The target, a stress protein from Actinomycetota: MTPALQRGANVALTQEIPSLTGVVLGVRWNAGAEQALSDNLVAATILCDRDNRAPSDRYFVFFNQIASPEESVTRRSELLGDDREQIEVDLGDVPAEIQRIVVALYVNDGPGARRTLGQLRDCFIRVLDQRGGQELVRSENLAPALRSETAILLGELYRHTTGWKFKVIGQGYDNGIAGIAADYGVPL

The starting design, an 85-residue minibinder: GEEELVEEAVEVLEEVAEEEGLSVEEILDPDFNLVMAAFALNYLELYRERGPISRKALRRRARYYVVKFKRDRRAIVSKARAFLQ

Co-folded model of the target and the binder:
């Protein structure tokens, strides 16, 4: 089993695995008895340029927009293992102007009640090799640091001079997905 | 018009549902009807913003919703309900 990456740590994916052509970003959470929270979480992916901005709202990938325009970043229908959502990334097909691919998890408010990520027991992001599904890296549990936040940045793939790298973020947002959208230039 | 787009979305979702093994009872289930309505509305919104998409792309979107219904029904139904409101 590969050691878990702590918040803020990174790994050099293609430098360590030169044959790597694609990955699956897996998101897993456990809300314990809080079924309504569990049912109302959305994993989203934002493709960002060198200015840390999505080029348009078409680069916000989630349950209502399941692929980036060129389809290099797509949501998987059939999941590997125990993740609740998986995002497939064909690394060679990612447009050159896209510098990073950020994964967020947010509460999609239902009628009547506002829920927070502080009720999660577990929250993880991991990276699988697209071929064969081997786990390359996984994060530590990101849930213990959460309180009133309604969104979290889980991690990101990003270009580096040595190739593609992955970083665990773990930053929570009290203002939820709206705060993340503002930071990454996504019109909501 | 938009009636034709809704009919196309419904047809595609039902075709994919059958391919994925949903029974007639499941396709007629009120929960699946919510998913179908959300799928059709989302297609209309995309069409208005970006114009037509290929039938292949529409089927890919449909498969995501159908497989989600089979494997994580409560979550996709909850998201569909919220979207329709």
């Amino acid at each position: 089993m590969t050691p878990a990456l702590q918040r803020g740590a990174n790994v050099a994916l293609t430098q360590e695995i030169p044959s790597l052509t694609g990955v699956v970003l897996g998101v897993r959470w456990n809300a314990g008895a809080e079924q309504a929270l569990s049912d109302n979480l959305v994993a989203a992916t934002i493709l960002c340029d060198r200015d840390n901005r999505a080029p348009s709202d078409r680069y916000f990938v989630f349950f209502n927009q399941i692929a980036s325009p060129e389809e290099s970043v797509t949501r998987r229908s059939e999941l590997l293992g125990d993740d609740r959502e998986q995002i497939e990334v064909d690394l060679g097909d990612v447009p050159a102007e896209i510098q990073r691919i950020v994964v967020a998890l947010y509460v999609n408010d239902g009628p009547g009640a506002r829920r927070t990520l502080g009720q999660l027991r577990d929250c993880f992001i991991r990276v699988l090799d697209q071929r064969g599904g081997q786990e390359l890296v996984r994060s530590e549990n990101l849930a213990p640091a959460l309180r009133s936040e309604t969104a979290i940045l889980l991690g990101e793939l990003y270009r580096h001079t040595t190739g593609w790298k992955f970083k665990v973020i773990g930053q929570g947002y009290d203002n939820g997905i709206a705060g993340i959208a503002a930071d990454y230039g996504v019109p909501l | 018009g938009e009636e034709e787009l809704v009919e196309e979305a419904v047809e595609v979702l039902e075709e994919v549902a059958e391919e994925e093994g949903l029974s007639v009872e499941e396709i007629l289930d009120p929960d699946f009807n919510l998913v179908m309505a959300a799928f059709a509305l989302n297609y209309l919104e995309l069409y208005r913003e970006r114009g037509p998409i290929s039938r292949k792309a529409l089927r890919r979107r449909a498969r995501y919703y159908v497989v989600k219904f089979k494997r994580d029904r409560r979550a996709i139904v909850s998201k569909a309900r919220a979207f329709l409101q």

The site centers on a target loop running from Phe63 to Ile66. Around it lie the target's helical Asp39 and Asn40, its loop residues Asp57 and Arg58, and strands bearing Val42, Arg75, Arg84 and Glu85. The binder meets this surface mainly with helices 3, 4 and 5. All structures and binding effects here are computed estimates, untested by experiment. Each variant is compared with the parent sequence, meaning the best design so far.

Problem: Does N42S make this binder a better binder?

Solution: No, it is predicted to be a worse one. Asn42, on binder helix 3, rests against the target's Asn64. Serine hydrogen bonds to that residue's backbone but gives up the packing, which suggests that the shorter side chain fills this spot less well. The parent sequence stays.

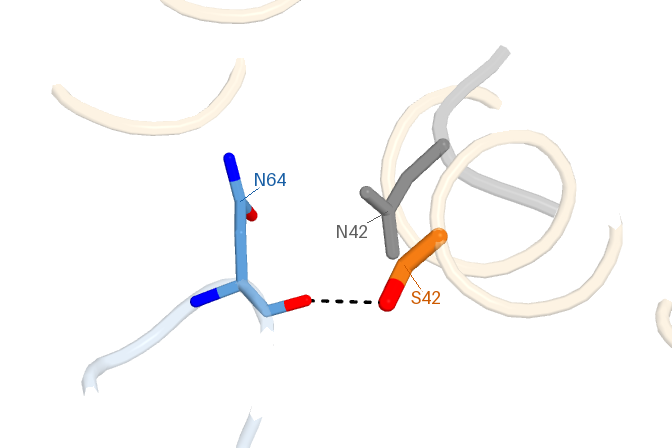
N42S beside target Asn64, with the old side chain in gray, the new one in orange and the target in blue. These views use one predicted model apiece and draw its polar contacts as dashes; the description keeps to bonds found in a majority of the models.

Problem: What's the likely effect of Y64H with A75R?

Solution: Likely a large loss in binding. Tyr64, on binder helix 4, lies against the target's Phe63, Ile66, Arg75 and Arg76, and hydrogen bonds to Arg75 and Glu85. Ala75, on binder helix 5, sits against target Asp39. The variant has no reliable modeled position, so its contacts are unknown. A smaller ring may cover too little, or arginine may crowd the alanine's space. Neither swap is kept.

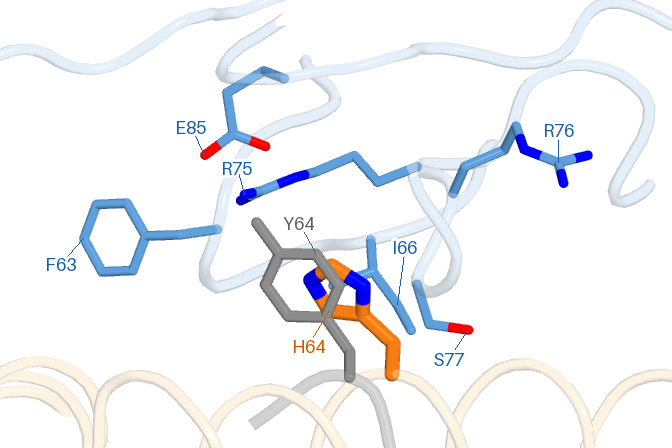
Y64H among target Phe63, Ile66, Arg75 and Glu85.

Problem: Does the variant with R63W and A75M bind the target more tightly than the parent sequence?

Solution: No; predicted binding is far weaker, and both swaps are dropped. Arg63, on binder helix 4, only grazes target Ser77, while binder Ala75 fits against target Asp39. Both replacements are bulky and hydrophobic, and the variant cannot be placed with confidence. Crowding at binder position 75 is plausible, though the tryptophan could also be responsible.

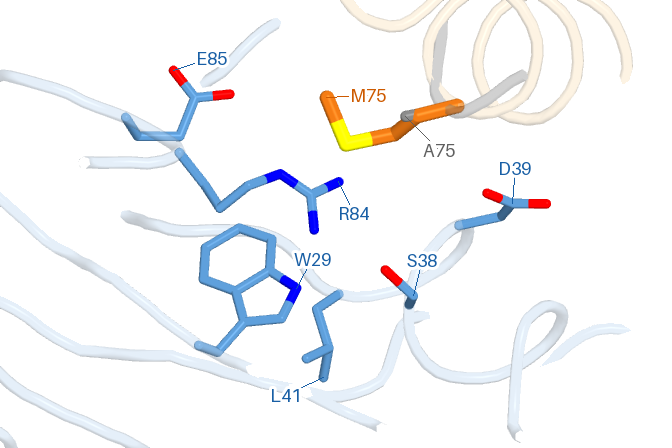
A75M near target Ser38, Asp39, Leu41 and Arg84.

Problem: Does R50G with R74V weaken binding?

Solution: Yes, severely, in the prediction. Arg50, on binder helix 3, hydrogen bonds to target Gln65 and leans on target Arg58 despite their shared charge. Arg74, on binder helix 5, touches target Gln35 and forms a salt bridge with target Asp39. Glycine and valine cannot supply those polar side-chain contacts, and glycine may also loosen the helix. No dependable complex emerges to show which matters, and the parent sequence stands.

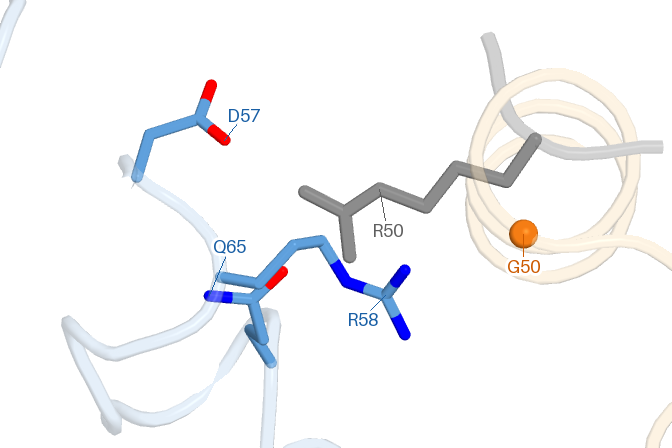
R50G beside target Asp57, Arg58 and Gln65.

Problem: Is binding to the target worse or better with N42E?

Solution: Much worse, as modeled, so binder Asn42 stays. Glutamate puts a longer, charged side chain where asparagine meets target Asn64, and the variant's placement becomes uncertain. Since serine also does worse, this position seems to prefer the size and neutral amide of asparagine.

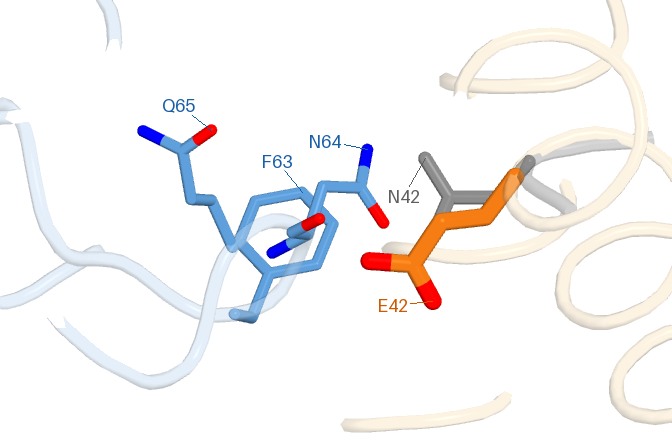
N42E laid onto the parent's pose, near target Phe63, Asn64 and Gln65.

Problem: Do R50Y and K79L make this a better binder?

Solution: Yes, a far better one by prediction, and the variant becomes the parent sequence. Binder Tyr50 still lies against target Arg58, now without a like charge, and hydrogen bonds to target Asp57 in place of Gln65. On binder helix 5, Leu79 gives up lysine's hydrogen bonds to the backbone of target Asp39 and Leu41, keeps contact with Val42 and Phe63, and reaches Asn108. Binder Ser78 also settles against target Asp39. Relief of repulsion and a better hydrophobic match may both help, but their shares cannot be separated.

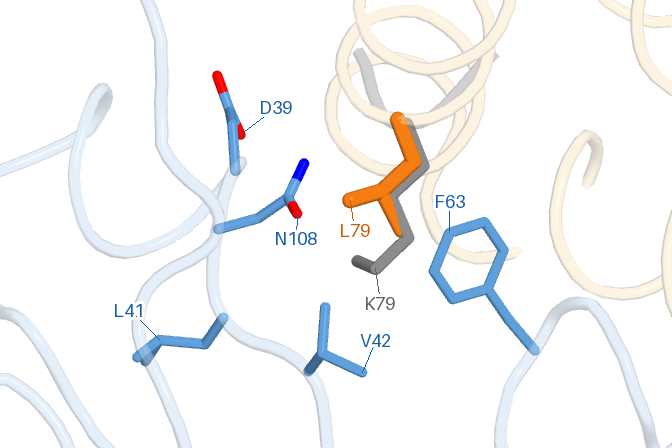
K79L among target Asp39, Leu41, Val42, Phe63 and Asn108.

Problem: What's the likely effect of A75N with L79Y?

Solution: Likely a steep loss in binding. Both swaps enlarge side chains on binder helix 5, where Ala75 meets target Asp39 and Leu79 meets target Val42, Phe63 and Asn108. The added bulk and polarity may keep the helix from seating, although the modeled complex is too uncertain to show this. The parent sequence is retained.

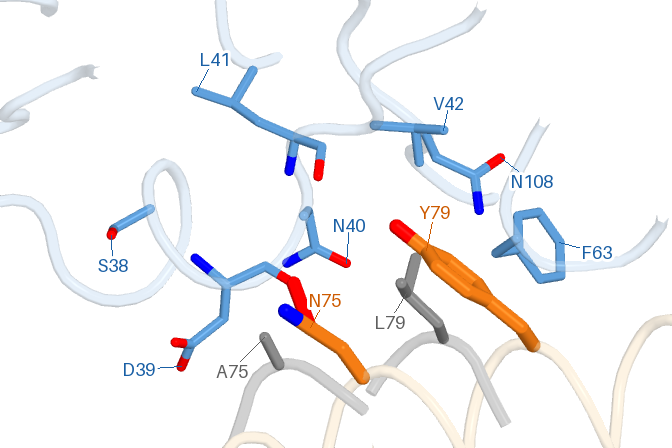
L79Y and A75N near target Asp39, Val42, Phe63 and Asn108.

Problem: Does the R61I variant bind the target more tightly than the parent sequence?

Solution: No, computed binding is essentially unchanged, and the swap is not kept. Arg61, on binder helix 4, touches target Ile66 and hydrogen bonds to the backbone of target Asn64. Isoleucine preserves the packing and loses the bond, while binder Tyr50 gains a hydrogen bond to target Gln65. Either these changes offset each other or the arginine's bond is worth little.

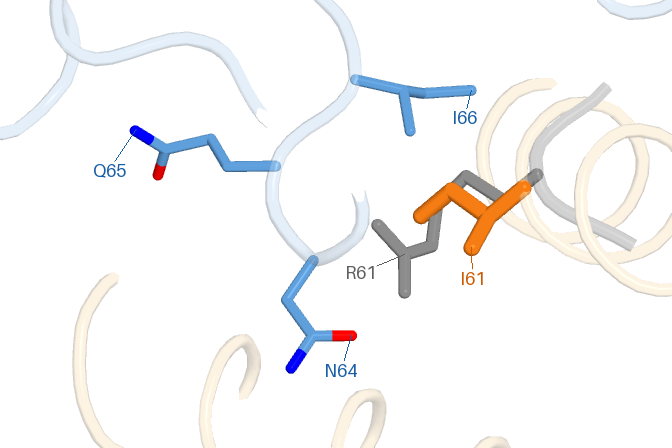
R61I beside target Asn64, Gln65 and Ile66.

Problem: Does Y64H on its own weaken binding?

Solution: Yes, it is predicted to, so binder Tyr64 stays. Histidine lies against the target's Ile66, Arg75, Arg76 and Ser77 and hydrogen bonds to the Arg75 backbone, but it loses the contact with Phe63 and the bond to Glu85. Tyrosine's larger ring and hydroxyl probably span this patch in a way histidine cannot. This swap may thus explain part of the earlier loss alongside A75R.

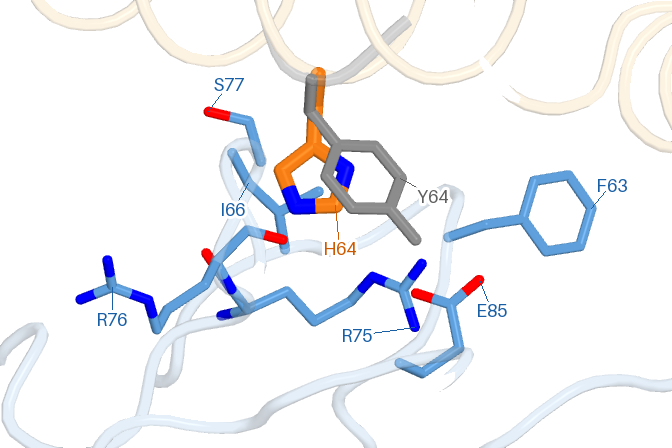
Y64H with target Phe63, Ile66, Arg75, Arg76, Ser77 and Glu85.

Problem: Is binding worse or better with Y64R and F83A?

Solution: Far worse, by prediction, and neither swap is carried forward. Arginine removes the aromatic ring at binder position 64 and brings a positive charge toward target Arg75 and Arg76. Phe83, on binder helix 5, only brushes target Asn64, though it might support the binder's own fold. Without a trustworthy placement for the variant, both explanations remain guesses.

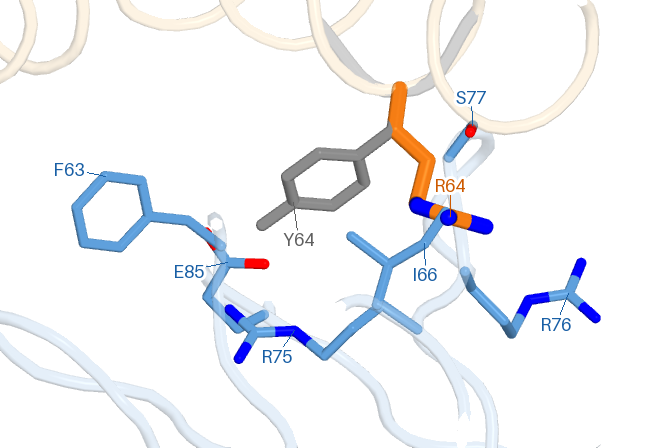
Y64R laid onto the parent's pose, among target Phe63, Ile66, Arg75, Arg76 and Glu85.

Problem: Do L46K and R74S make this a better binder?

Solution: Yes, they are predicted to, and both enter the parent sequence. On binder helix 3, Leu46 hardly reaches target Asn64 and Gln65, whereas Lys46 lies against Gln65. Binder Ser74 hydrogen bonds to target Gln35 and Asp39, which the parent's arginine simply rests against. Elsewhere, binder Arg63 gains contact with target Ser77, and binder Arg61 loses its bond to the target's Asn64 backbone. Both new side chains seem suited to their polar neighbors, and neither can take sole credit.

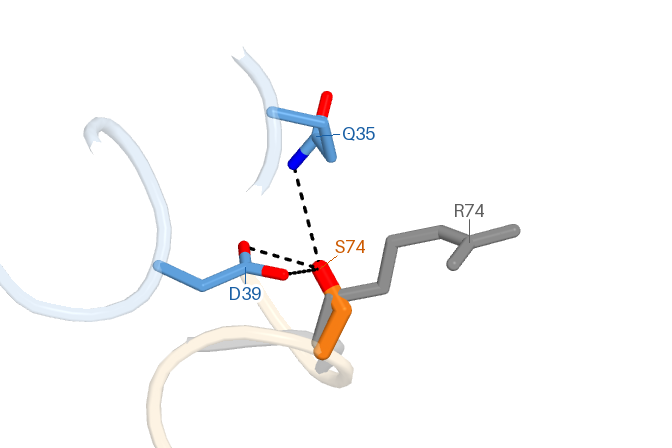
R74S beside target Gln35 and Asp39.

Problem: What's the likely effect of A75I with L79Q?

Solution: Likely a large loss in binding, so the parent sequence stays. Binder Ile75 touches target Asn40 as well as Asp39. Binder Gln79 keeps contact with target Phe63 and hydrogen bonds to Asn108, but leaves Val42. On helix 4, binder Arg60 loses its hold on target Thr74, and binder Arg63 loses a salt bridge to target Glu78. The branched isoleucine may shift the binder, or glutamine may suit the hydrophobic patch poorly.

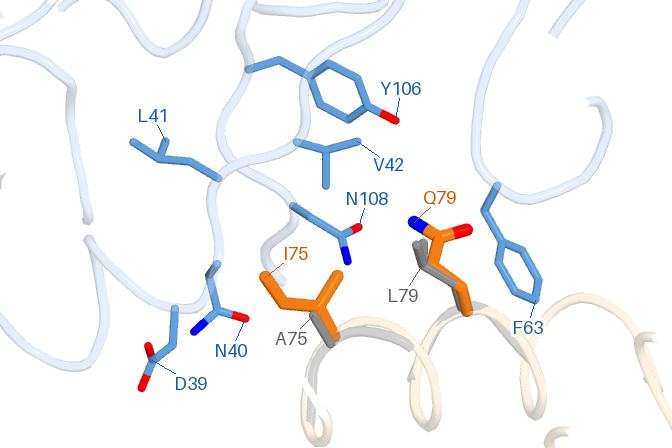
L79Q and A75I, with the old binder laid onto the new pose, near target Asp39, Asn40, Val42, Phe63 and Asn108.

Problem: Does the A82R variant bind the target more tightly than the parent sequence?

Solution: No, modeled binding is about the same, and the swap is left out. Ala82, on binder helix 5, only skims target Asn108 and Asp109. Arginine lies against both and hydrogen bonds to the target's Asn40 and Asn108 backbone. However, it approaches the like charge of target Arg115, while binder Arg60 parts from target Thr74 and binder Leu79 from target Val42. The gains and costs appear to cancel.

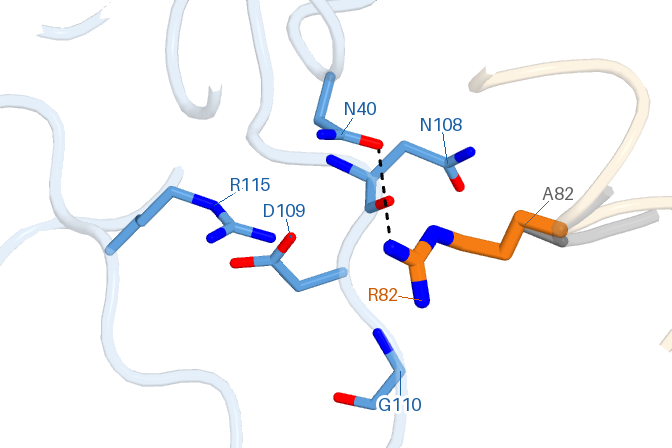
A82R among target Asn40, Asn108, Asp109 and Arg115.

Problem: Does R61Q weaken binding?

Solution: No, it is predicted to strengthen it, and the variant becomes the parent sequence. Binder Arg61 at this stage only rests against target Ile66. Glutamine keeps that contact, adds one with target Asn64, and hydrogen bonds to the backbone of target Phe63 and Ile66. Binder Arg60 moves from target Thr74 to Ile66, and binder Arg63 eases away from target Ser77. An amide can both donate and accept hydrogen bonds, which may explain why glutamine helps along this backbone where isoleucine makes no difference.

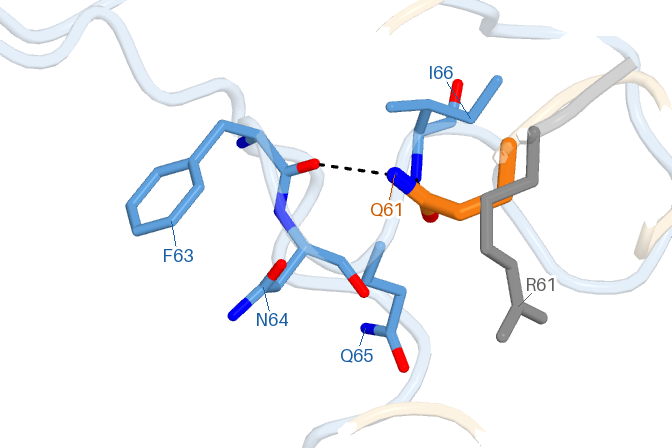
R61Q beside target Phe63, Asn64, Gln65 and Ile66.

Problem: Is binding to the target worse or better with R60K?

Solution: Neither; the prediction is essentially unchanged, and binder Arg60 stays. Lysine preserves the salt bridge from helix 4 to target Glu71 but no longer touches target Ile66. The positive charge seems to matter more here than the extra packing.

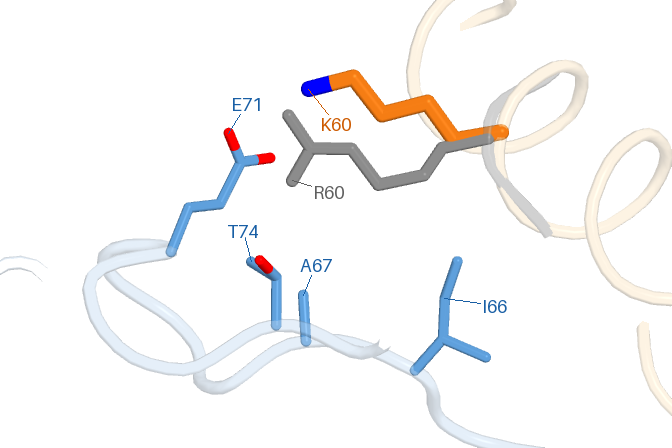
R60K near target Ile66, Ala67, Glu71 and Thr74.

Problem: Do R63S and Y65H make this a better binder?

Solution: No, it is predicted to be no different, and neither swap is kept. Binder Ser63, like the arginine, makes only glancing contact with target Ser77. Also on helix 4, binder His65 trades tyrosine's hydrogen bond to target Asn64 for packing and a backbone hydrogen bond with target Phe63. Binder Arg71 gains a salt bridge to target Glu85 as binder Asp72 loses one to target Arg84. These look like even exchanges.

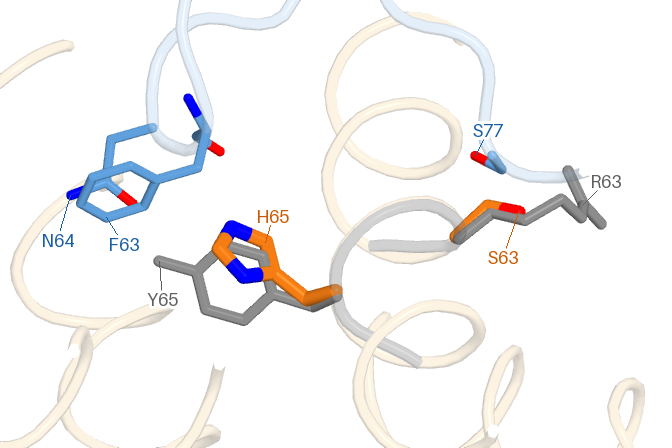
Y65H and R63S near target Phe63, Asn64 and Ser77.

The best design carries L46K, R50Y, R61Q, R74S and K79L, and is predicted to bind far better than the start: GEEELVEEAVEVLEEVAEEEGLSVEEILDPDFNLVMAAFALNYLEKYREYGPISRKALRRQARYYVVKFKRDRSAIVSLARAFLQ

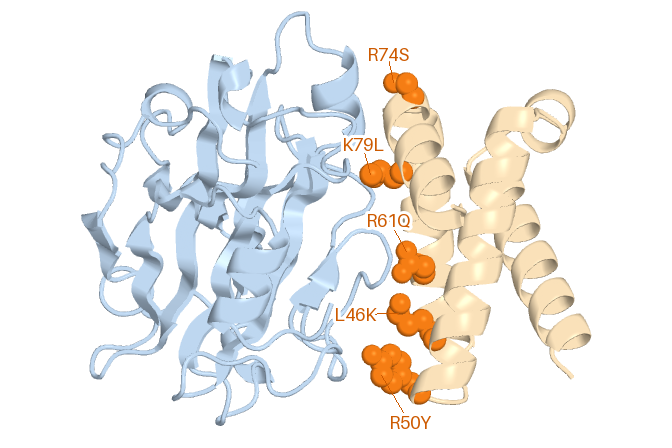
The final complex, with the target in pale blue, the binder in pale orange and side chains that differ from the start as orange spheres.

Against this target, the predictions favor a binder that holds the central loop with an aromatic ring and neutral amides. Binder Tyr64 spans the target's Phe63, Ile66, Arg75 and Glu85, binder Gln61 bonds to the loop's backbone, and binder Asn42 fits against target Asn64. Single swaps support each of these choices. Paired swaps, whose evidence is less direct, favor hydrophobic Leu79 against target Val42 and Phe63, uncharged Tyr50 beside target Asp57 and Arg58, long Lys46 at target Gln65, and small, polar Ser74 at target Asp39. Either arginine or lysine serves at binder position 60, opposite target Glu71.

The predictions disfavor serine or glutamate at binder position 42 and the loss of tyrosine at position 64. Every variant that enlarges binder Ala75 or replaces binder Leu79 fares far worse, although each also carries another swap. Extra contacts at binder position 82, made by an arginine near target Arg115, bring no predicted gain.